Student: The target is a MerR family transcriptional regulator from Acidobacteriota, possibly just one domain of it.

Target sequence: MGQRDFDMDEPLTCEAVAERIGARRSLIVLLARAGLIETLHSESSELLLPRRVVMQLRRMQRLRRDLGVNFSGAAVILDLVRRIEDLNSELIEMRRRVISDE

Starting binder: SSKAKRQLRKIAKLFLASGDDDEEADDLLKVYLELAEQANSGKLDKEKLKKFAKLHKKLKKEGKLSKELSKAIEDFLEDNGVDHSS

Structure prediction before any mutation:
Amino acid sequence: MGQRDFDMDEPLTCEAVAERIGARRSLIVLLARAGLIETLHSESSELLLPRRVVMQLRRMQRLRRDLGVNFSGAAVILDLVRRIEDLNSELIEMRRRVISDE
Amino acid sequence: SSKAKRQLRKIAKLFLASGDDDEEADDLLKVYLELAEQANSGKLDKEKLKKFAKLHKKLKKEGKLSKELSKAIEDFLEDNGVDHSS
């Protein structure tokens, strides 16, 4: 009955992300340590990842299969995706300022 | 430990650049991950550094590491106790 609560709000461990994308945990930790995927702050030193990282990593796996890029090339694409998301957040903030200046 | 964290971040990028999958250097990678966690807590265990050095040397002889990754690991080891430079 409560199995959806973890999926809705809980951050994921590197092992949970690895299981969801069919990769080794070590790949996920390497991406996090390299600063190439988003991590969440916690009170511990444990690496926790937002759920959206799963979709980003699935896109990386598609790029590897479809284009023959290695993880280095996919990591650049993932960084660019994050940069696009940052720019989108800036646009949302800009809309809020315009509305607030009314 | 700030320098150690930067060196370990560089090594992570080189693992990603030189390895196609998780399968390469699994034992070396496991020890790397332990050292990276220790660097976040501020203490690097000398025995784990020695284990890292042994695994690195073995895989280098087997031709399983890129030259760039091997160099970064050697630099990290030299700076953090294997050659007693600190």
């Amino acid at each position: 009955m409560g199995q959806r609560d973890f999926d809705m709000d809980e951050p994921l461990t590197c092992e949970a992300v690895a299981e969801r994308i069919g990769a080794r945990r070590s790949l996920i930790v390497l991406l996090a340590r390299a600063g190439l995927i988003e991590t969440l702050h916690s009170e511990s030193s444990e690496l926790l990842l937002p759920r959206r990282v799963v979709m980003q990593l699935r896109r990386m796996q598609r790029l590897r299969r479809d284009l023959g890029v290695n993880f280095s090339g996919a990591a650049v694409i993932l960084d660019l995706v994050r940069r696009i998301e940052d720019l989108n957040s800036e646009l949302i903030e800009m809309r809020r300022r315009v509305i607030s200046d009314e | 430990s700030s320098k150690a964290k930067r060196q370990l971040r560089k090594i992570a990028k080189l693992f990603l650049a030189s390895g196609d999958d998780d399968e390469e250097a699994d034992d070396l990678l496991k020890v790397y991950l332990e050292l990276a966690e220790q660097a976040n807590s501020g203490k690097l265990d000398k025995e784990k550094l020695k284990k890292f050095a042994k695994l690195h040397k073995k895989l280098k002889k087997e031709g399983k590491l890129s030259k760039e990754l091997s160099k970064a690991i050697e630099d990290f080891l030299e700076d953090n106790g294997v050659d007693h430079s600190s």

Tutor: Every structure and outcome here is a computed prediction, and none comes from an experiment.

Student: What does Arg9Asp + Asn40Asp do to the starting binder?

Tutor: It makes a better predicted binder, and both swaps carry forward. On the binder's first helix, Arg9 rests against target Ala34; on its second, Asn40 only grazes target Arg33. Both new aspartates form salt bridges with Arg33, which binder Ala36 now also contacts. Surrounding that positive side chain with negative charge probably helps, though neither swap can be credited alone.

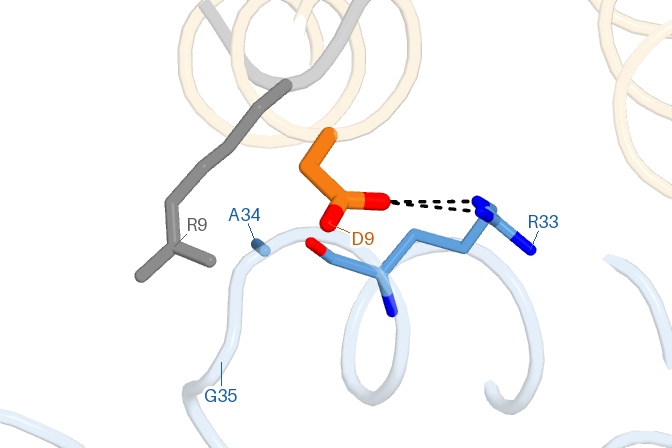
Arg9Asp near target Arg33, Ala34 and Gly35, with the old side chain gray, the new one orange and target residues blue. In every panel, a dashed line is a polar contact in that particular model; a bond that most other predictions lack is treated as absent in the text.

Student: What about Leu16Asn + Leu29Met?

Tutor: That is a far poorer predicted binder, with no reliable placement on the target. Binder Leu16 had nestled against target Leu30, Leu31 and Leu36, and binder Leu29 against Leu30. Polar asparagine likely suits this oily patch badly, though methionine may contribute.

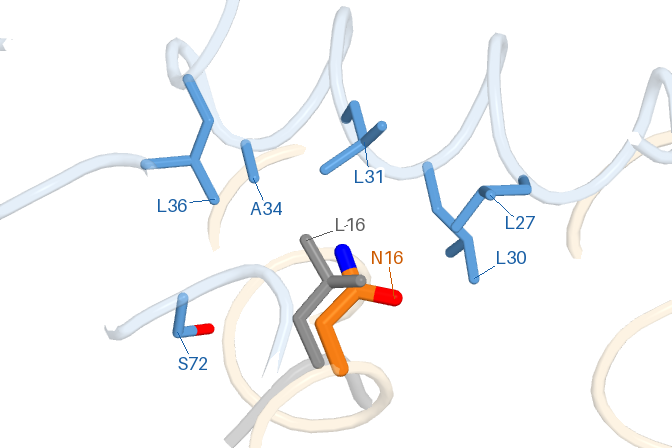
Leu16Asn, overlaid on the earlier pose, among target Leu27, Leu30, Leu31, Ala34, Leu36 and Ser72.

Student: And Lys13Glu + Tyr32Ile?

Tutor: Again the result is a far poorer predicted binder without a dependable pose. Binder Lys13 had touched target Ala34, and Tyr32 had covered target Leu30. Isoleucine may not replace the ring's broad surface, and the charge reversal could also matter.

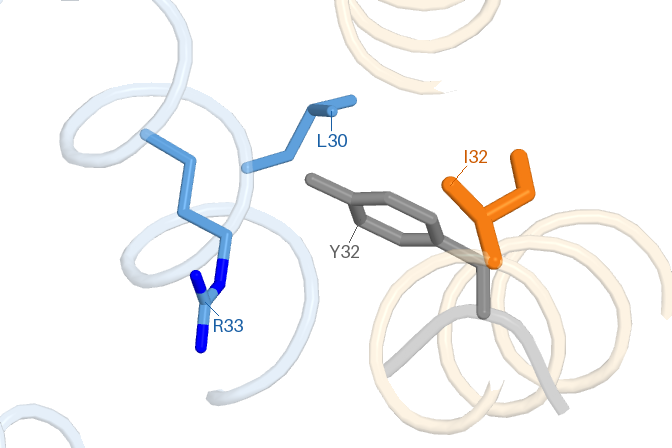
Tyr32Ile beside target Leu30 and Arg33.

Student: How does Ala12Lys + Phe15Ser + Leu33Ala fare?

Tutor: It is a much poorer predicted binder, and its position is uncertain. Binder Ala12 had sat against target Arg33 and Ala34, Phe15 against Leu30, and Leu33 against Ser26 and Val29. Lysine brings bulk and positive charge near an arginine, while the other swaps strip away nonpolar surface. Any of these could be responsible.

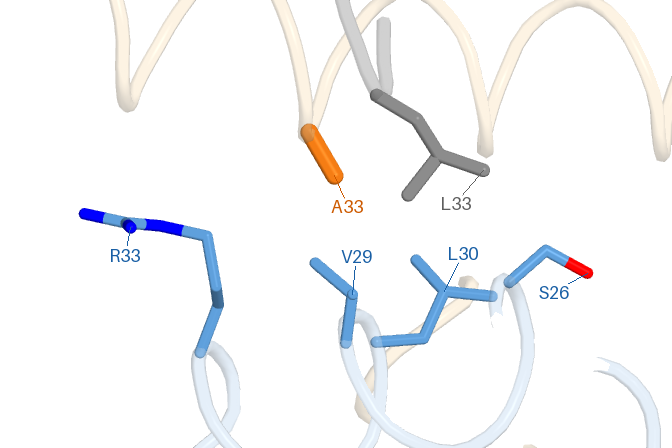
Leu33Ala, overlaid on the earlier pose, near target Ser26, Val29, Leu30 and Arg33.

Student: What happens with Asp20Glu + Leu29Phe + Glu37Tyr?

Tutor: This too is a far poorer predicted binder, with no convincing docked arrangement. Binder Asp20, in a loop, had a salt bridge to target Arg64, a contact with Asn70 and a hydrogen bond to the Phe71 backbone. Glu37 had no lasting partner. A longer acid may disturb the loop, or phenylalanine may crowd target Leu30.

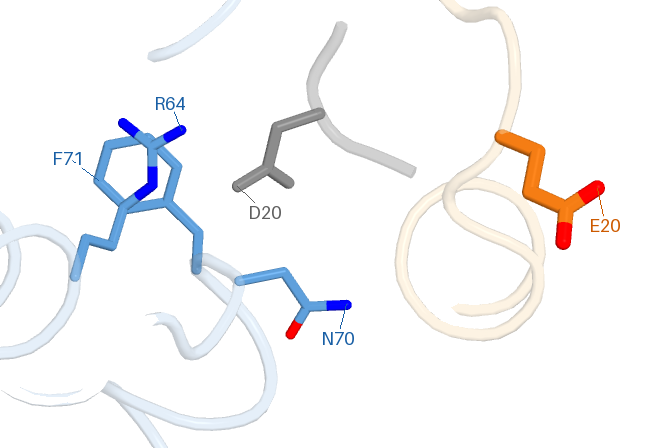
Asp20Glu, overlaid on the earlier pose, near target Arg64, Asn70 and Phe71.

Student: And Ala17Leu + Glu37Met?

Tutor: It is a poorer predicted binder, also lacking a trustworthy pose. Binder Ala17 had only brushed target Asn70 and Ser72, and Glu37 had no regular contact. There may be little room at 17, but such sparse contacts settle nothing.

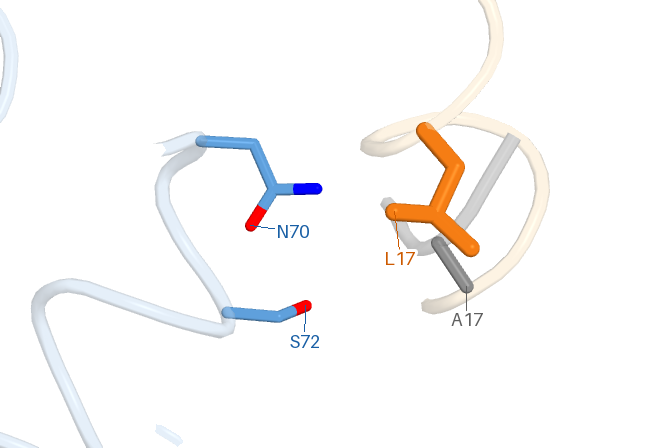
Ala17Leu beside target Asn70 and Ser72.

Student: What comes of Glu23Asp + Leu29Ile + Leu33Asn?

Tutor: A far better predicted binder, which becomes the best design so far. All three sit on the binder's second helix. Asp23 forms a salt bridge with target Arg24, where glutamate had no steady partner. Ile29 keeps the contact with target Leu30 and adds Ser26. Asn33 still meets Val29, and its amide hydrogen-bonds to the Ser26 backbone, which leucine's side chain cannot do.

Elsewhere, binder Leu16 reaches target Phe71, Asp21 meets Leu27, and Asp26 hydrogen-bonds to Ser26. The whole face seems to fit more closely, but the three swaps' shares are unknown.

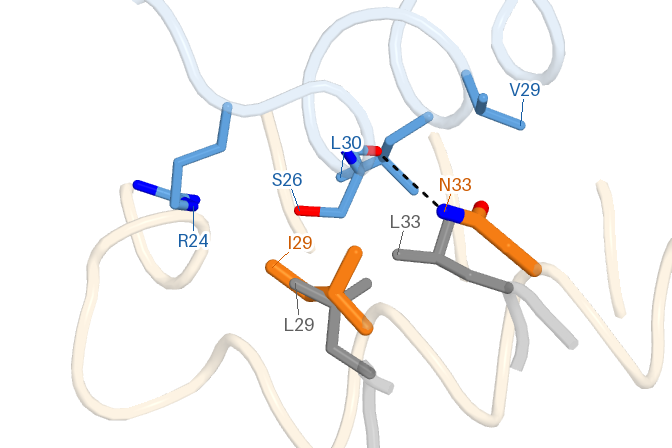
Leu33Asn and Leu29Ile with target Arg24, Ser26, Val29 and Leu30.

Student: What does Ala17Ile + Asp23Trp do from there?

Tutor: It gives a much poorer predicted binder. Position 17 keeps its backbone hydrogen bond to target Asn70, but Trp23 trades the Arg24 salt bridge for lying against Arg24 and Leu27. Binder Asp21 shifts from target Leu27 to Arg64, and Ala12 loses Arg33. Lost charge pairing and added bulk are both plausible causes.

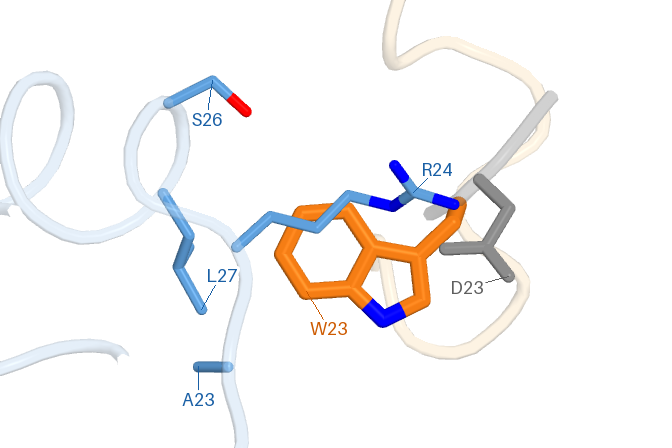
Asp23Trp near target Ala23, Arg24, Ser26 and Leu27.

Student: How about Asp22Glu + Asp26Glu?

Tutor: It is about as good a predicted binder, and neither swap is kept. In the binder's loop, Asp22 only skimmed target Arg24, whereas Glu22 reaches Leu27 and pairs with Arg64. Glu26 keeps the Ser26 hydrogen bond and touches Arg24, but loses that salt bridge. These gains and losses, along with others nearby, may cancel.

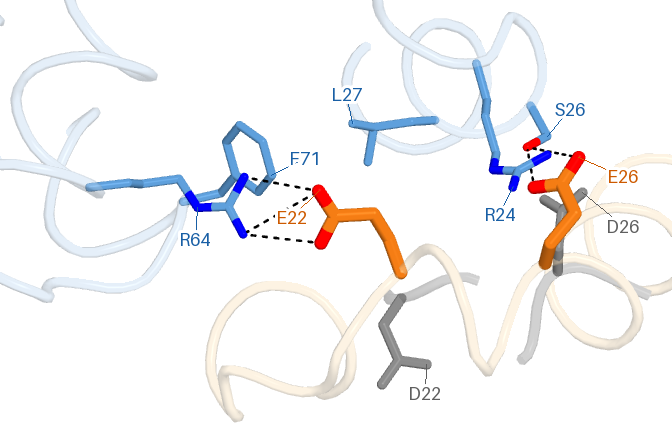
Asp26Glu and Asp22Glu with target Arg24, Ser26, Leu27, Arg64 and Phe71.

Student: And Ala17Glu + Asn33Gly?

Tutor: That pair yields a far poorer predicted binder. Glu17 loses the backbone bond to target Asn70, while Gly33 loses the bond to Ser26 and scarcely reaches Val29. Glycine also tends to loosen helices. A new salt bridge from binder Asp20 to target Arg64 apparently cannot compensate.

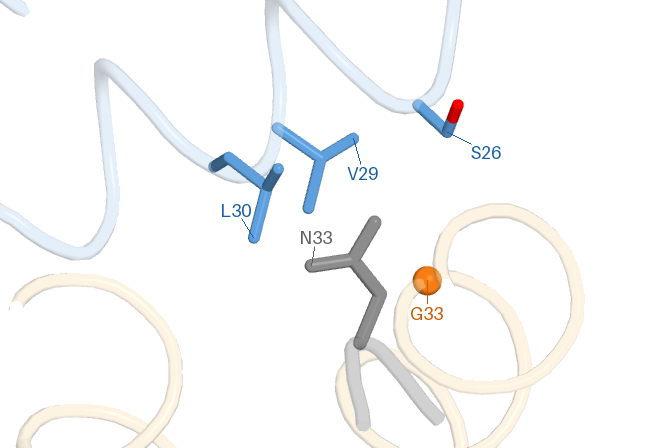
Asn33Gly near target Ser26, Val29 and Leu30.

Student: What about Tyr32Phe + Ser41Lys?

Tutor: This is a better predicted binder and is now the best design so far. Binder Phe32 lies against target Leu30 and Arg33 just as tyrosine did, so the hydroxyl looks dispensable. Neither residue at 41 holds a contact with the target. The contacts leave the gain unexplained.

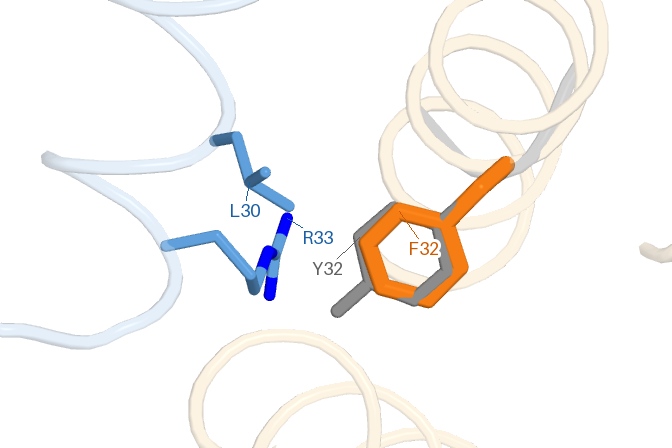
Tyr32Phe beside target Leu30 and Arg33.

Student: How does Asp22Gln + Lys67Pro turn out?

Tutor: It is a poorer predicted binder. Gln22 loses aspartate's faint touch on target Arg24, and binder Asp21 loses its backbone hydrogen bond to that arginine. Position 67 makes no steady target contact either way, but proline could disrupt the binder's fourth helix.

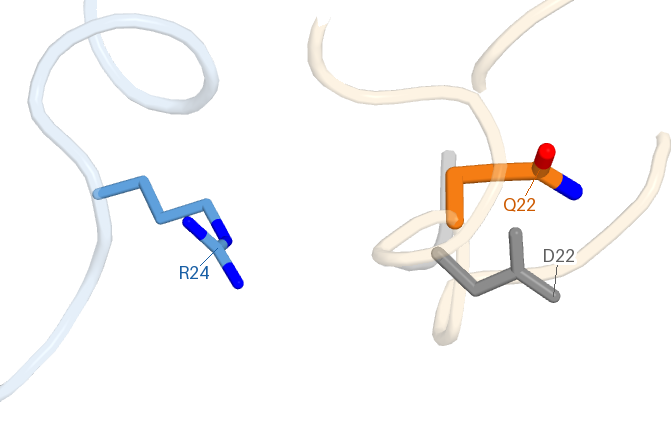
Asp22Gln near target Arg24.

Student: And Ala17His + Asp23Trp + Asn33Met?

Tutor: Together they make a far poorer predicted binder. His17 gives up the backbone bond to target Asn70, and Trp23 the salt bridge to Arg24. Met33 touches Ser26 and Val29 without the hydrogen bond. Binder Leu16 also loses target Leu36 and Phe71, and Asp21 its bond to Arg24, although Asp20 pairs with Arg64. Larger side chains seem a poor substitute for these polar links.

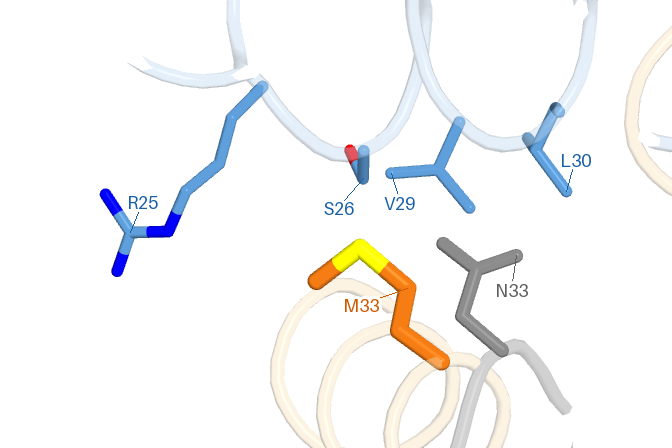
Asn33Met near target Arg25, Ser26, Val29 and Leu30.

Student: What does Asp20Ala + Asp22Gln do?

Tutor: It leaves an essentially unchanged predicted binder, so it is not kept. By this stage binder Asp20 has no steady target contact, nor does alanine, and position 22 still just grazes target Arg24. Binder Asp21 gains a salt bridge to Arg64, perhaps offsetting the removal of two acids.

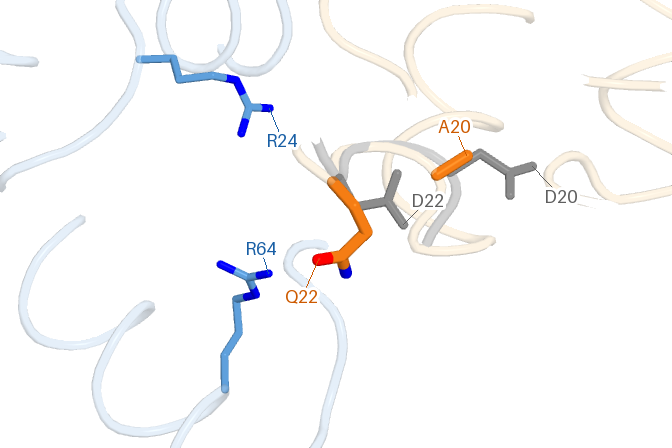
Asp22Gln and Asp20Ala with target Arg24 and Arg64.

Student: And Asp22Gln + Glu62Ala?

Tutor: Here we get a poorer predicted binder. Gln22 drifts from target Arg24 to fleeting contacts with Leu27, Arg64 and Phe71. Position 62, on the third helix, has no target partner either way. Binder Ala12 and Lys13 lose target Ala34, and Asp21 loses its bond to Arg24. Since Gln22 is tolerated alongside Ala20, it cannot simply take the blame.

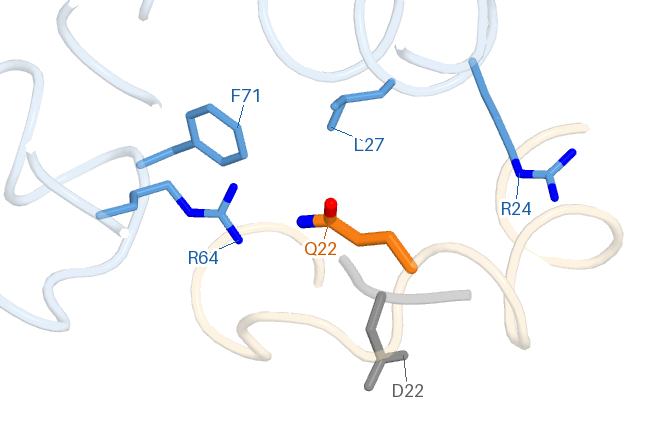
Asp22Gln near target Arg24, Leu27, Arg64 and Phe71.

Student: What about Asp23Pro + Asp26Tyr + Asp83Ser?

Tutor: That is a poorer predicted binder. Both salt bridges to target Arg24 vanish: Pro23 has no lasting contact, and Tyr26 merely leans on the arginine, without the Ser26 hydrogen bond. Binder Asp21 also loses its bond to Arg24, and Ile29 its contact with Ser26. Position 83 has no target partner, so dismantling this polar network is the likelier cause.

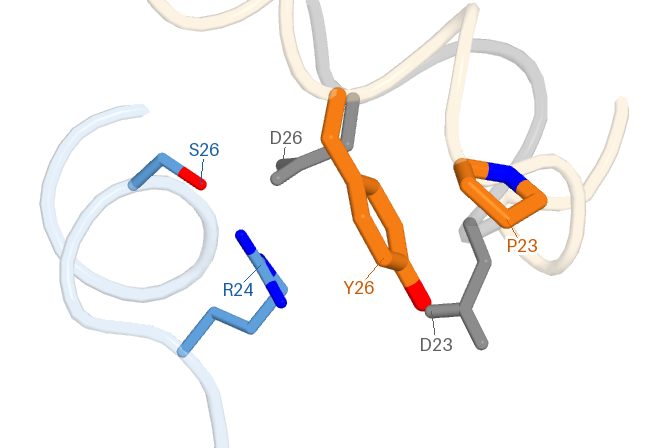
Asp26Tyr and Asp23Pro with target Arg24 and Ser26.

Student: Which design is best overall?

Tutor: The one carrying Arg9Asp + Glu23Asp + Leu29Ile + Tyr32Phe + Leu33Asn + Asn40Asp + Ser41Lys. It is a far better predicted binder than the start, with a confidently modelled interface.

Final sequence: SSKAKRQLDKIAKLFLASGDDDDEADDLIKVFNELAEQADKGKLDKEKLKKFAKLHKKLKKEGKLSKELSKAIEDFLEDNGVDHSS

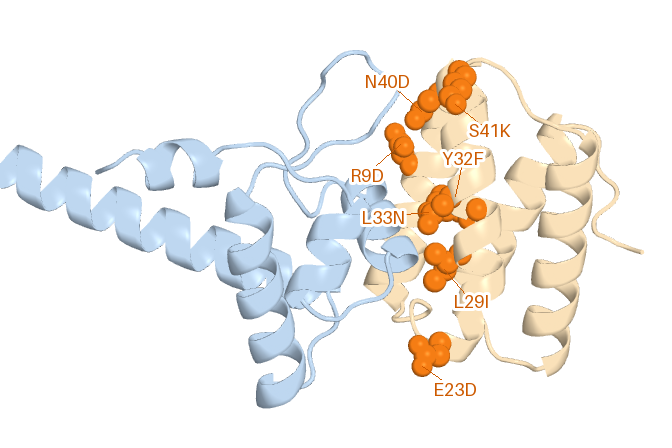
The whole final complex, with the target pale blue, the binder pale orange and side chains that differ from the start as orange spheres.

Student: So what does this target want from a binder?

Tutor: The predictions favor a nonpolar center flanked by acids. Binder Phe15, Leu16, Ile29 and Phe32 gather around target Leu30, with Leu16 extending to Leu31, Leu36 and Phe71. On one side, binder Asp9 and Asp40 pair with target Arg33, while small Ala12 and Ala36 sit against it. On the other, binder Asp23 and Asp26 pair with target Arg24, supported by the backbone of Asp21. Binder Asn33 supplies a hydrogen bond to the target's Ser26 backbone, and Ala17 a backbone bond to Asn70.

They disfavor polar replacements at binder positions 15 and 16, larger residues at 12 and 17, losing the ring at 32, alanine, glycine or methionine at 33, and stripping the acids facing target Arg24. Because the swaps all come in groups, these are patterns in the predictions, and no single swap's effect is established.